Designing a minibinder for a Marinomonas Hpt domain

A hydrophobic patch with charged borders poses two problems at once: a binder must cover the nonpolar surface closely, and it must accommodate the ionic groups beside it. The Hpt domain protein of Marinomonas spartinae offers such a site. Its helices present methionine, leucine, valine and phenylalanine among glutamates and arginines. All structures and binding outcomes here come from computation, and none has been measured.

Target sequence: MVETVVFDFNDFKNRMASSNELMALVAAEFLREAAYLVSQLDESIQAEDWLQVAQVAHRLKGASAEVSGQAMTESARAIEFAAKEGDFSVIAELYVALNKYYVALRDELSEFLLAK

Starting binder, 94 residues: EDIFIIFLKFLLNNLEREEEEEDDDDEEDVPDEAREAREKLKKKIKKLLKGKSGKGLSKEDLEELKEYMKKYGEFYGRHYQFLVRIFEILIELQ

Folding the sequences together gives this model.
């Protein structure tokens, strides 16, 4: 199995042409938005609001992709797909994985912002 | 290099990635209107990038781009609100 990539810093840097200003702005906005969205995802799963689960997962997929958070992006994609296909029983397990990758990505981006 | 130019290149690359994801059946049924809006946005970005010189990004160009981004995001949900927000902050920072 290929190792799971939490944060692909080189991809993030390349996509933003090594602009530390843009990277810092995007990382900071991701941290704020992702904290809100992960909380909303958890609430939606508990409420069994599967349409909302798919919508929030879609937003998380896009946001984490923008900061090159591959593992979180793939986890969000899996939740979105499961919710759309009616495969609800696996979503709680998929959320545990997503939250793990979110925490790791959050920590890496926070470290990047402090080091700047 | 101008941060707006860097952002526009970033946005263009993002739009290309979404097209690849559609081919993987993540977005099985994209409305024709959404595809048209995406293509118009891509064309506008490419035109602006060719006009480079730093003076090619007028306030009118920035507002038009923002409207295209909002319209595109309307069809793909709130995923693009993140990008619109970053663009708005870049405008404020000047």
């Amino acid at each position: 199995m290929v190792e799971t990539v939490v944060f692909d810093f080189n991809d993030f840097k390349n996509r933003m042409a090594s602009s530390n200003e843009l990277m810092a702005l995007v990382a900071a906005e991701f941290l704020r938005e992702a904290a809100y969205l992960v909380s909303q995802l958890d609430e939606s799963i508990q409420a069994e609001d599967w349409l909302q689960v798919a919508q929030v997962a879609h937003r998380l997929k896009g946001a984490s992709a923008e900061v090159s958070g591959q593992a979180m992006t793939e986890s969000a994609r899996a939740i979105e797909f499961a919710a759309k296909e009616g495969d609800f029983s696996v979503i709680a397990e998929l959320y545990v994985a997503l939250n793990k990758y979110y925490v790791a990505l959050r920590d890496e981006l926070s470290e990047f912002l402090l080091a700047k | 290099e101008d941060i707006f130019i860097i952002f526009l290149k970033f946005l263009l690359n993002n739009l290309e990635r979404e097209e690849e994801e559609e081919d993987d059946d993540d977005e099985e049924d994209v409305p024709d209107e959404a595809r048209e809006a995406r293509e118009k946005l891509k064309k506008k970005i490419k035109k602006l990038l060719k006009g480079k010189s730093g003076k090619g990004l007028s306030k009118e160009d920035l507002e038009e781009l923002k409207e295209y981004m909002k319209k595109y995001g309307e069809f793909y949900g709130r995923h693009y609100q993140f990008l619109v927000r970053i663009f708005e902050i870049l405008i404020e920072l000047q």

The binder's first helix lays I3, I6, F7 and F10 against the target region around M16 and L22. Its fourth helix brings F82, R85, I86, I89 and L90 to the stretch from target L25 to F30, while binder loop residues R78 and H79 reach target R59 and G62. Every replacement below is in the binder, and each mutant is built from and compared with the best design so far.

We begin with N14R/F82M/R85Y. N14 hydrogen-bonds to target E66, F82 rests against target V26, E29, F30 and E66, and R85 forms a salt bridge with target E29 while lying near the like charge of target R32. The mutant is predicted to bind worse. It has no reliable docked arrangement, so its contacts cannot be read. Losing the salt bridge or the ring could matter, but the effects are not separable.

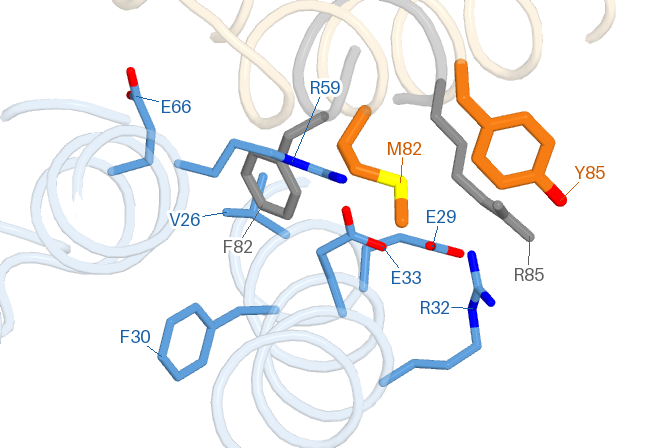
F82M and R85Y near target V26, E29, F30 and E66, with the mutant overlaid on the earlier pose, old side chains in gray, new ones in orange and target residues in blue. In every panel, a dashed line is a polar contact in that particular model; the text goes by what most predictions agree on, which may be fewer bonds.

Y76F/L93F alters two peripheral residues: Y76 grazes target H58, and L93 grazes target E21. Predicted affinity decreases, and the binder's placement becomes uncertain. Such faint original contacts do not explain the loss.

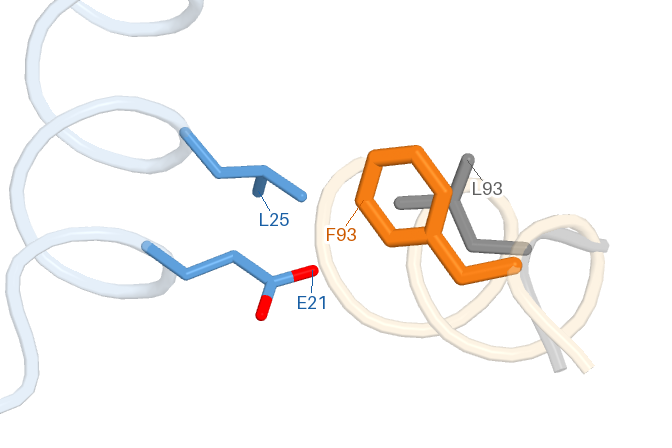
L93F beside target E21 and L25.

In R17E/D26G/H79N, the old R17 sits near the like charge of target R15, D26 brushes target K84, and H79 lies against target G62. Predicted binding is about unchanged, and the mutant is set aside. E17 only skims target R15, G26 has no lasting contact, and N79 lightly meets target E33 and R59. Reversing a charge probably earns little unless a close ion pair results.

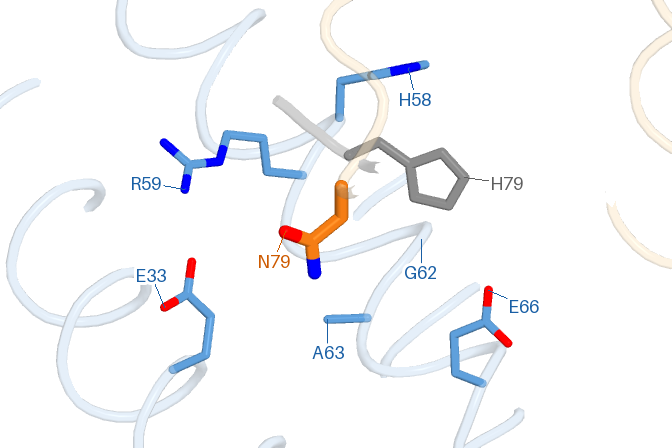
H79N among target E33, H58, R59 and G62.

Next comes I86L/L93N. I86 nestles against target L25, V26 and E29, while L93 is at the rim by target E21. This mutant is inferior by the score and lacks a dependable pose. Leucine has the same formula as isoleucine but branches farther from the backbone, which may fit this surface less well, although N93 could also be responsible.

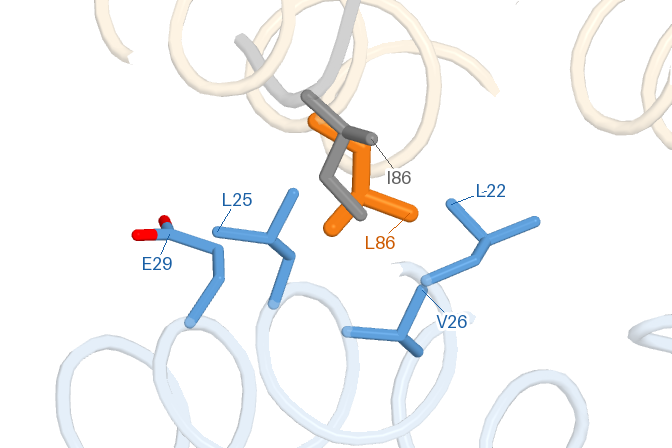
I86L facing target L25, V26 and E29.

I3M/F7Y/F10M remodels the first helix, where I3 touches target E21 and L22, F7 touches target L22, and F10 covers target R15, M16 and E66. The combination is predicted to diminish binding, and no clear complex emerges. Altering several neighboring hydrophobic contacts together may disturb their joint fit, but no single replacement can be blamed.

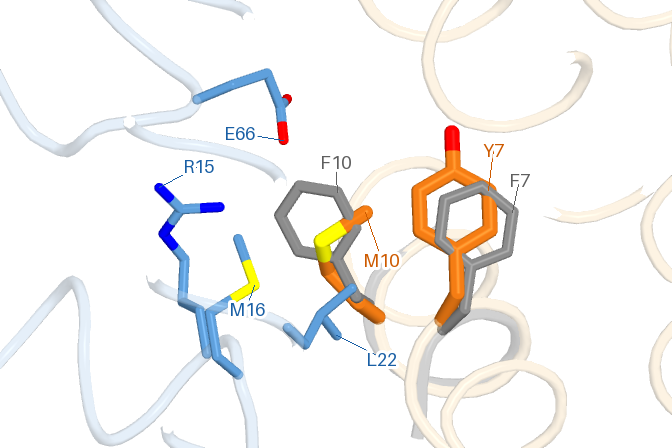
F10M and F7Y near target R15, M16, L22 and E66.

R17E/R85W changes the arginine near target R15 and the arginine paired with target E29. Predicted affinity decreases sharply, with no trustworthy pose. Because R17E appeared earlier in a neutral mutant, suspicion falls on R85W, whose bulky, uncharged ring cannot supply the salt bridge.

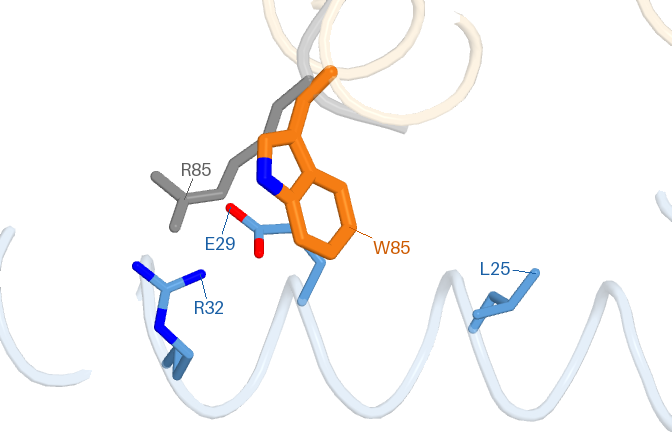
R85W beside target L25, E29 and R32.

H79L/L90Y replaces the histidine lying on target G62 and the leucine lying on target L25. The pair is predicted to bind much worse, and the model cannot settle on a placement. Tyrosine may be too large for position 90, or leucine may be ill suited to the polar surroundings of position 79.

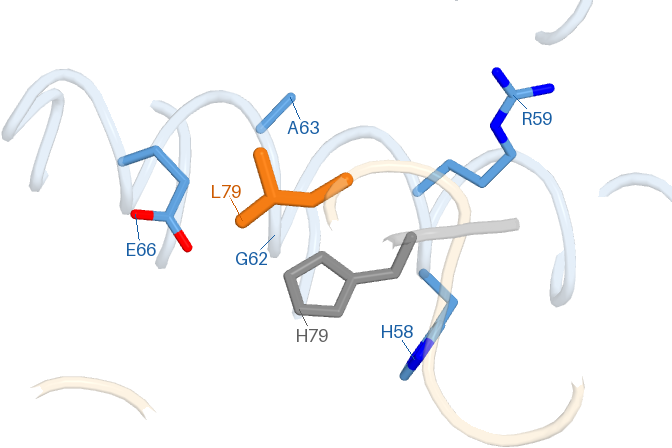
H79L near target H58, R59 and G62, with the mutant overlaid on the earlier pose.

With F82Y/R85M we return to the ring against target V26, E29, F30 and E66, and to the salt bridge with target E29. By the score this mutant is far inferior, and its docking is unresolved. The added hydroxyl could be costly to bury, and methionine keeps some of arginine's length but none of its charge.

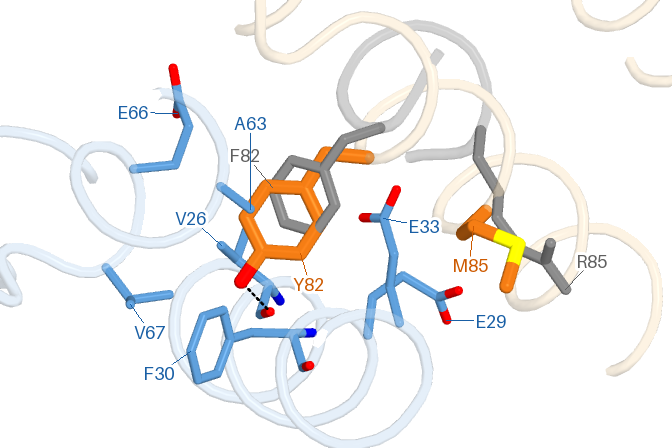
F82Y and R85M near target V26, E29, F30 and E66.

R17Y/Q81G removes the positive charge near target R15 and a glutamine that just reaches target R59. Predicted affinity stays roughly level, so the starting design is retained. Neither new residue holds a steady target contact, though binder R78 now leans on target H58 and hydrogen-bonds to it. Positions 17 and 81 appear to contribute little in this design.

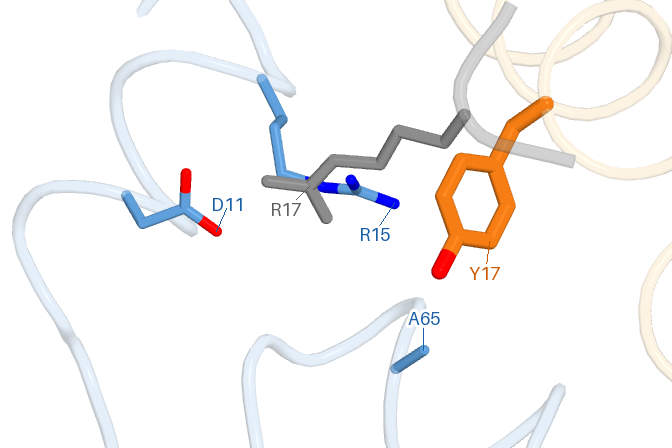
R17Y near target D11, R15 and A65.

F10Y/L83E/I86L involves the ring on target R15, M16 and E66, a leucine in light contact with target E66, and the isoleucine on target L25, V26 and E29. The mutant is predicted to bind worse, without a well-defined pose. E83 might repel target E66, and I86L has now appeared twice in unfavorable combinations, though never alone.

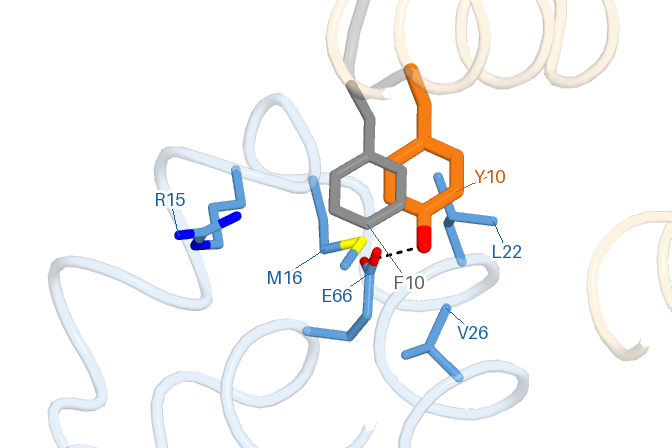
F10Y near target R15, M16 and E66.

F10M/N14D changes that same ring, together with the asparagine hydrogen-bonded to target E66. This pair is predicted to boost binding and becomes the best design so far. M10 rests on target M16, while D14 lies near the like charge of target E66. Elsewhere, binder R78 gains a salt bridge with target E66 and binder H79 gains contact with target R59. The local contacts alone would not suggest a gain, so a small resettling of the interface may be the cause. F10M was also part of an unfavorable mutant, which shows why a group's result cannot be assigned to each member.

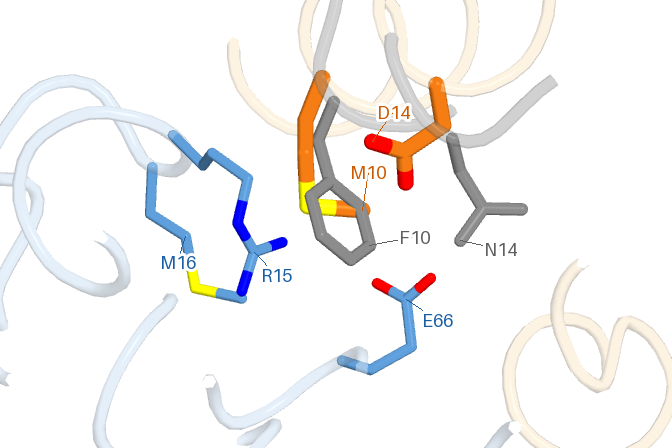
F10M and N14D beside target R15, M16 and E66.

On this new background we test I3H/R85E. I3 is the contact with target E21 and L22, and R85 is the partner of target E29. A large decrease in affinity is predicted, and no credible pose remains. Glutamate at 85 would turn attraction to target E29 into repulsion, while histidine puts a polar ring at a hydrophobic contact.

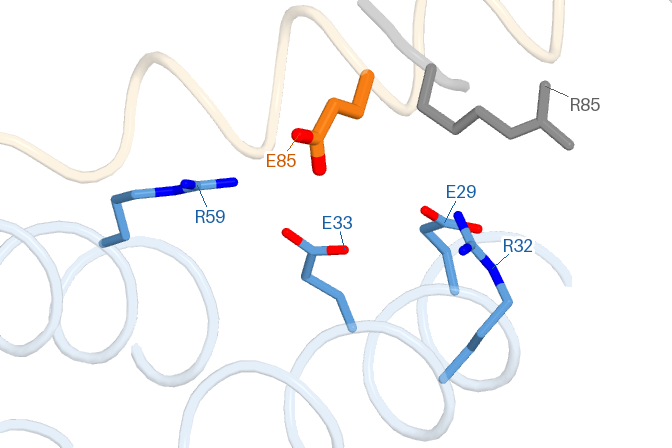
R85E near target E29, R32 and E33.

M10F/F82I restores phenylalanine where M10 touches target M16, and replaces the F82 ring, now against target E29, F30 and E66. The result is inferior by the score. F10 contacts target R15 and M16, I82 contacts target E29, F30 and A63, and binder I6 loses its hold on target M16. The returning ring may hinder the seating of the first helix, but F82I could contribute too.

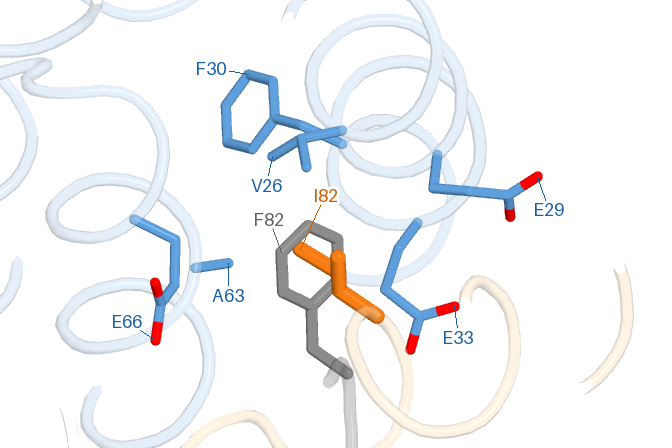
F82I among target E29, F30, A63 and E66.

D14K/H79Y reverses the charge beside target E66 and enlarges the residue lying on target R59 and G62. Predicted binding hardly moves, and the mutant is not kept. K14 forms a salt bridge with target E66, but binder R78 loses its own. Y79 only grazes target H58, and binder I6 slips from target M16 and L22. The new ion pair seems to be offset by these losses.

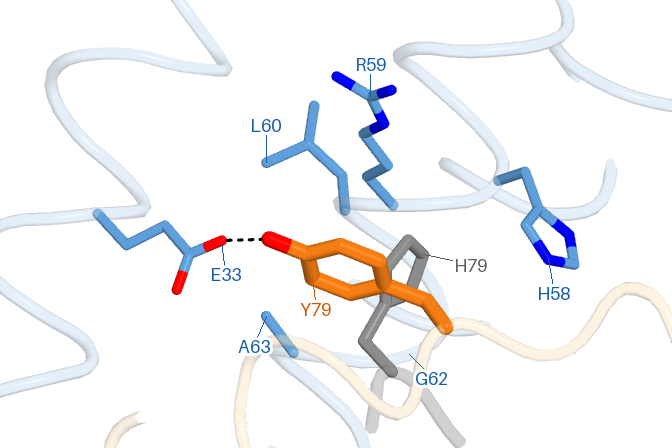
H79Y near target H58, R59 and G62.

In N13I/E27D/I86V, neither N13 nor E27 has a persistent target contact beforehand, while I86 sits on target L25, V26 and E29. Predicted affinity increases, and all three replacements are carried forward. I13 now lies against target R15, D27 still has no steady partner, and V86 keeps the contacts of I86. Binder R78 trades its salt bridge with target E66 for packing against target R59. Isoleucine plausibly covers the nonpolar stem of target R15, and valine preserves the branch next to the backbone that leucine lacks, though neither effect is isolated.

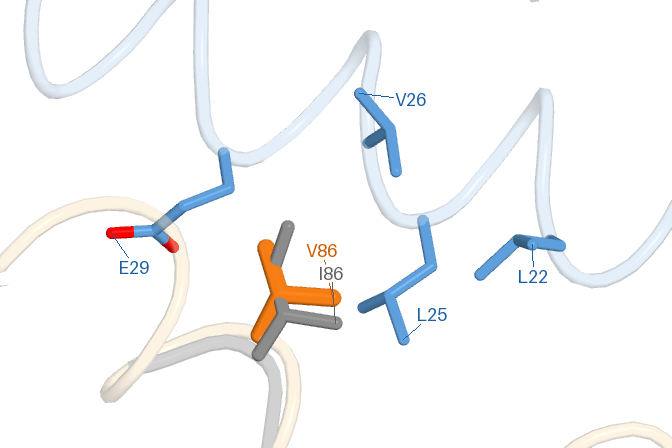
I86V against target L25, V26 and E29.

F82I/L83P acts on adjacent residues. F82 now touches target V26, E29, F30, E33 and E66, and L83 rests on target E66. The mutant is predicted to bind better and is kept. I82 fits against target E29, F30, A63 and E66, and P83 stays on target E66. Binder R78 regains its salt bridge with target E66 but leaves target R59, binder H79 leaves target G62, and binder R17 settles against target R15. Proline is often tolerated in a helix's first turn and may help position I82. Since F82I earlier accompanied a loss, its value may depend on the surrounding sequence.

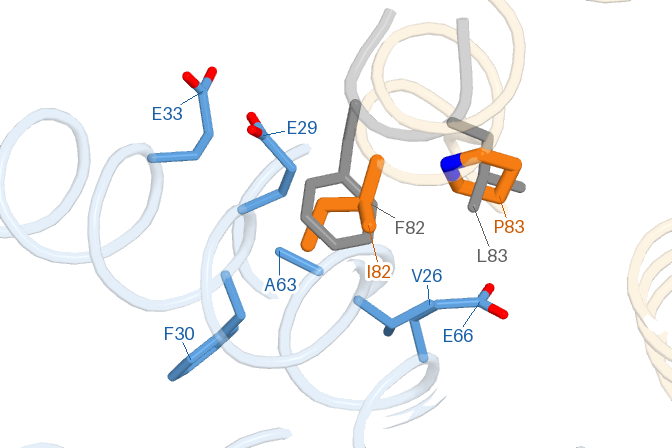
F82I and P83, which replaces L83, near target E29, F30, A63 and E66.

This last mutant is the best design overall. It carries F10M/N13I/N14D/E27D/F82I/L83P/I86V, has a confidently modelled interface, and is predicted to bind far better than the start.

Final binder: EDIFIIFLKMLLIDLEREEEEEDDDDDEDVPDEAREAREKLKKKIKKLLKGKSGKGLSKEDLEELKEYMKKYGEFYGRHYQIPVRVFEILIELQ

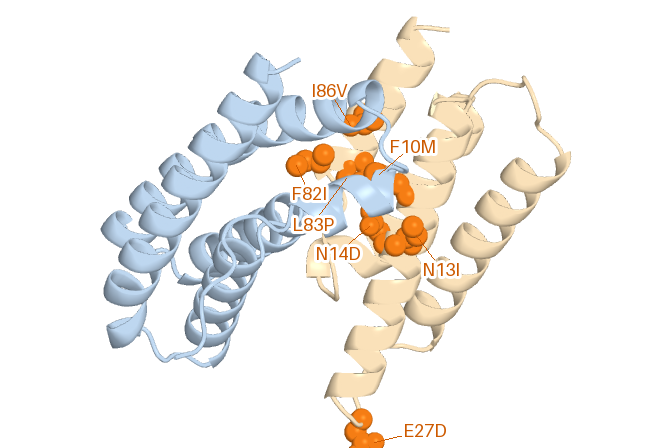
The final complex, with the target in pale blue, the binder in pale orange and side chains that differ from the start as orange spheres.

For this target, the predictions favor two helices bearing well-fitted hydrophobic side chains. On the first, binder I3, I6 and F7 cover target L22, M10 meets target M16, and I13 lies on target R15. On the fourth, they favor compact I82, together with P83, near target F30, A63 and E66, and the branched V86 on target L25 and V26.

Complementary charges border this packing. In the final model, binder R85 pairs with target E29, R78 with target E66, E74 with target R59, D14 with target R15, and R17 with target D11, while the backbones of binder G73 and G77 hydrogen-bond to target H58 and K61. Arginine at 85 has the most consistent support, since every mutant that replaced it is predicted to bind worse, whereas position 17 tolerated other side chains in the starting design. The predictions also discourage leucine at 86, tyrosine at 7, 10, 82 or 90, and histidine at 3. All of these were tried in combination, so they are cautions about particular mutants and only tentative rules for single positions.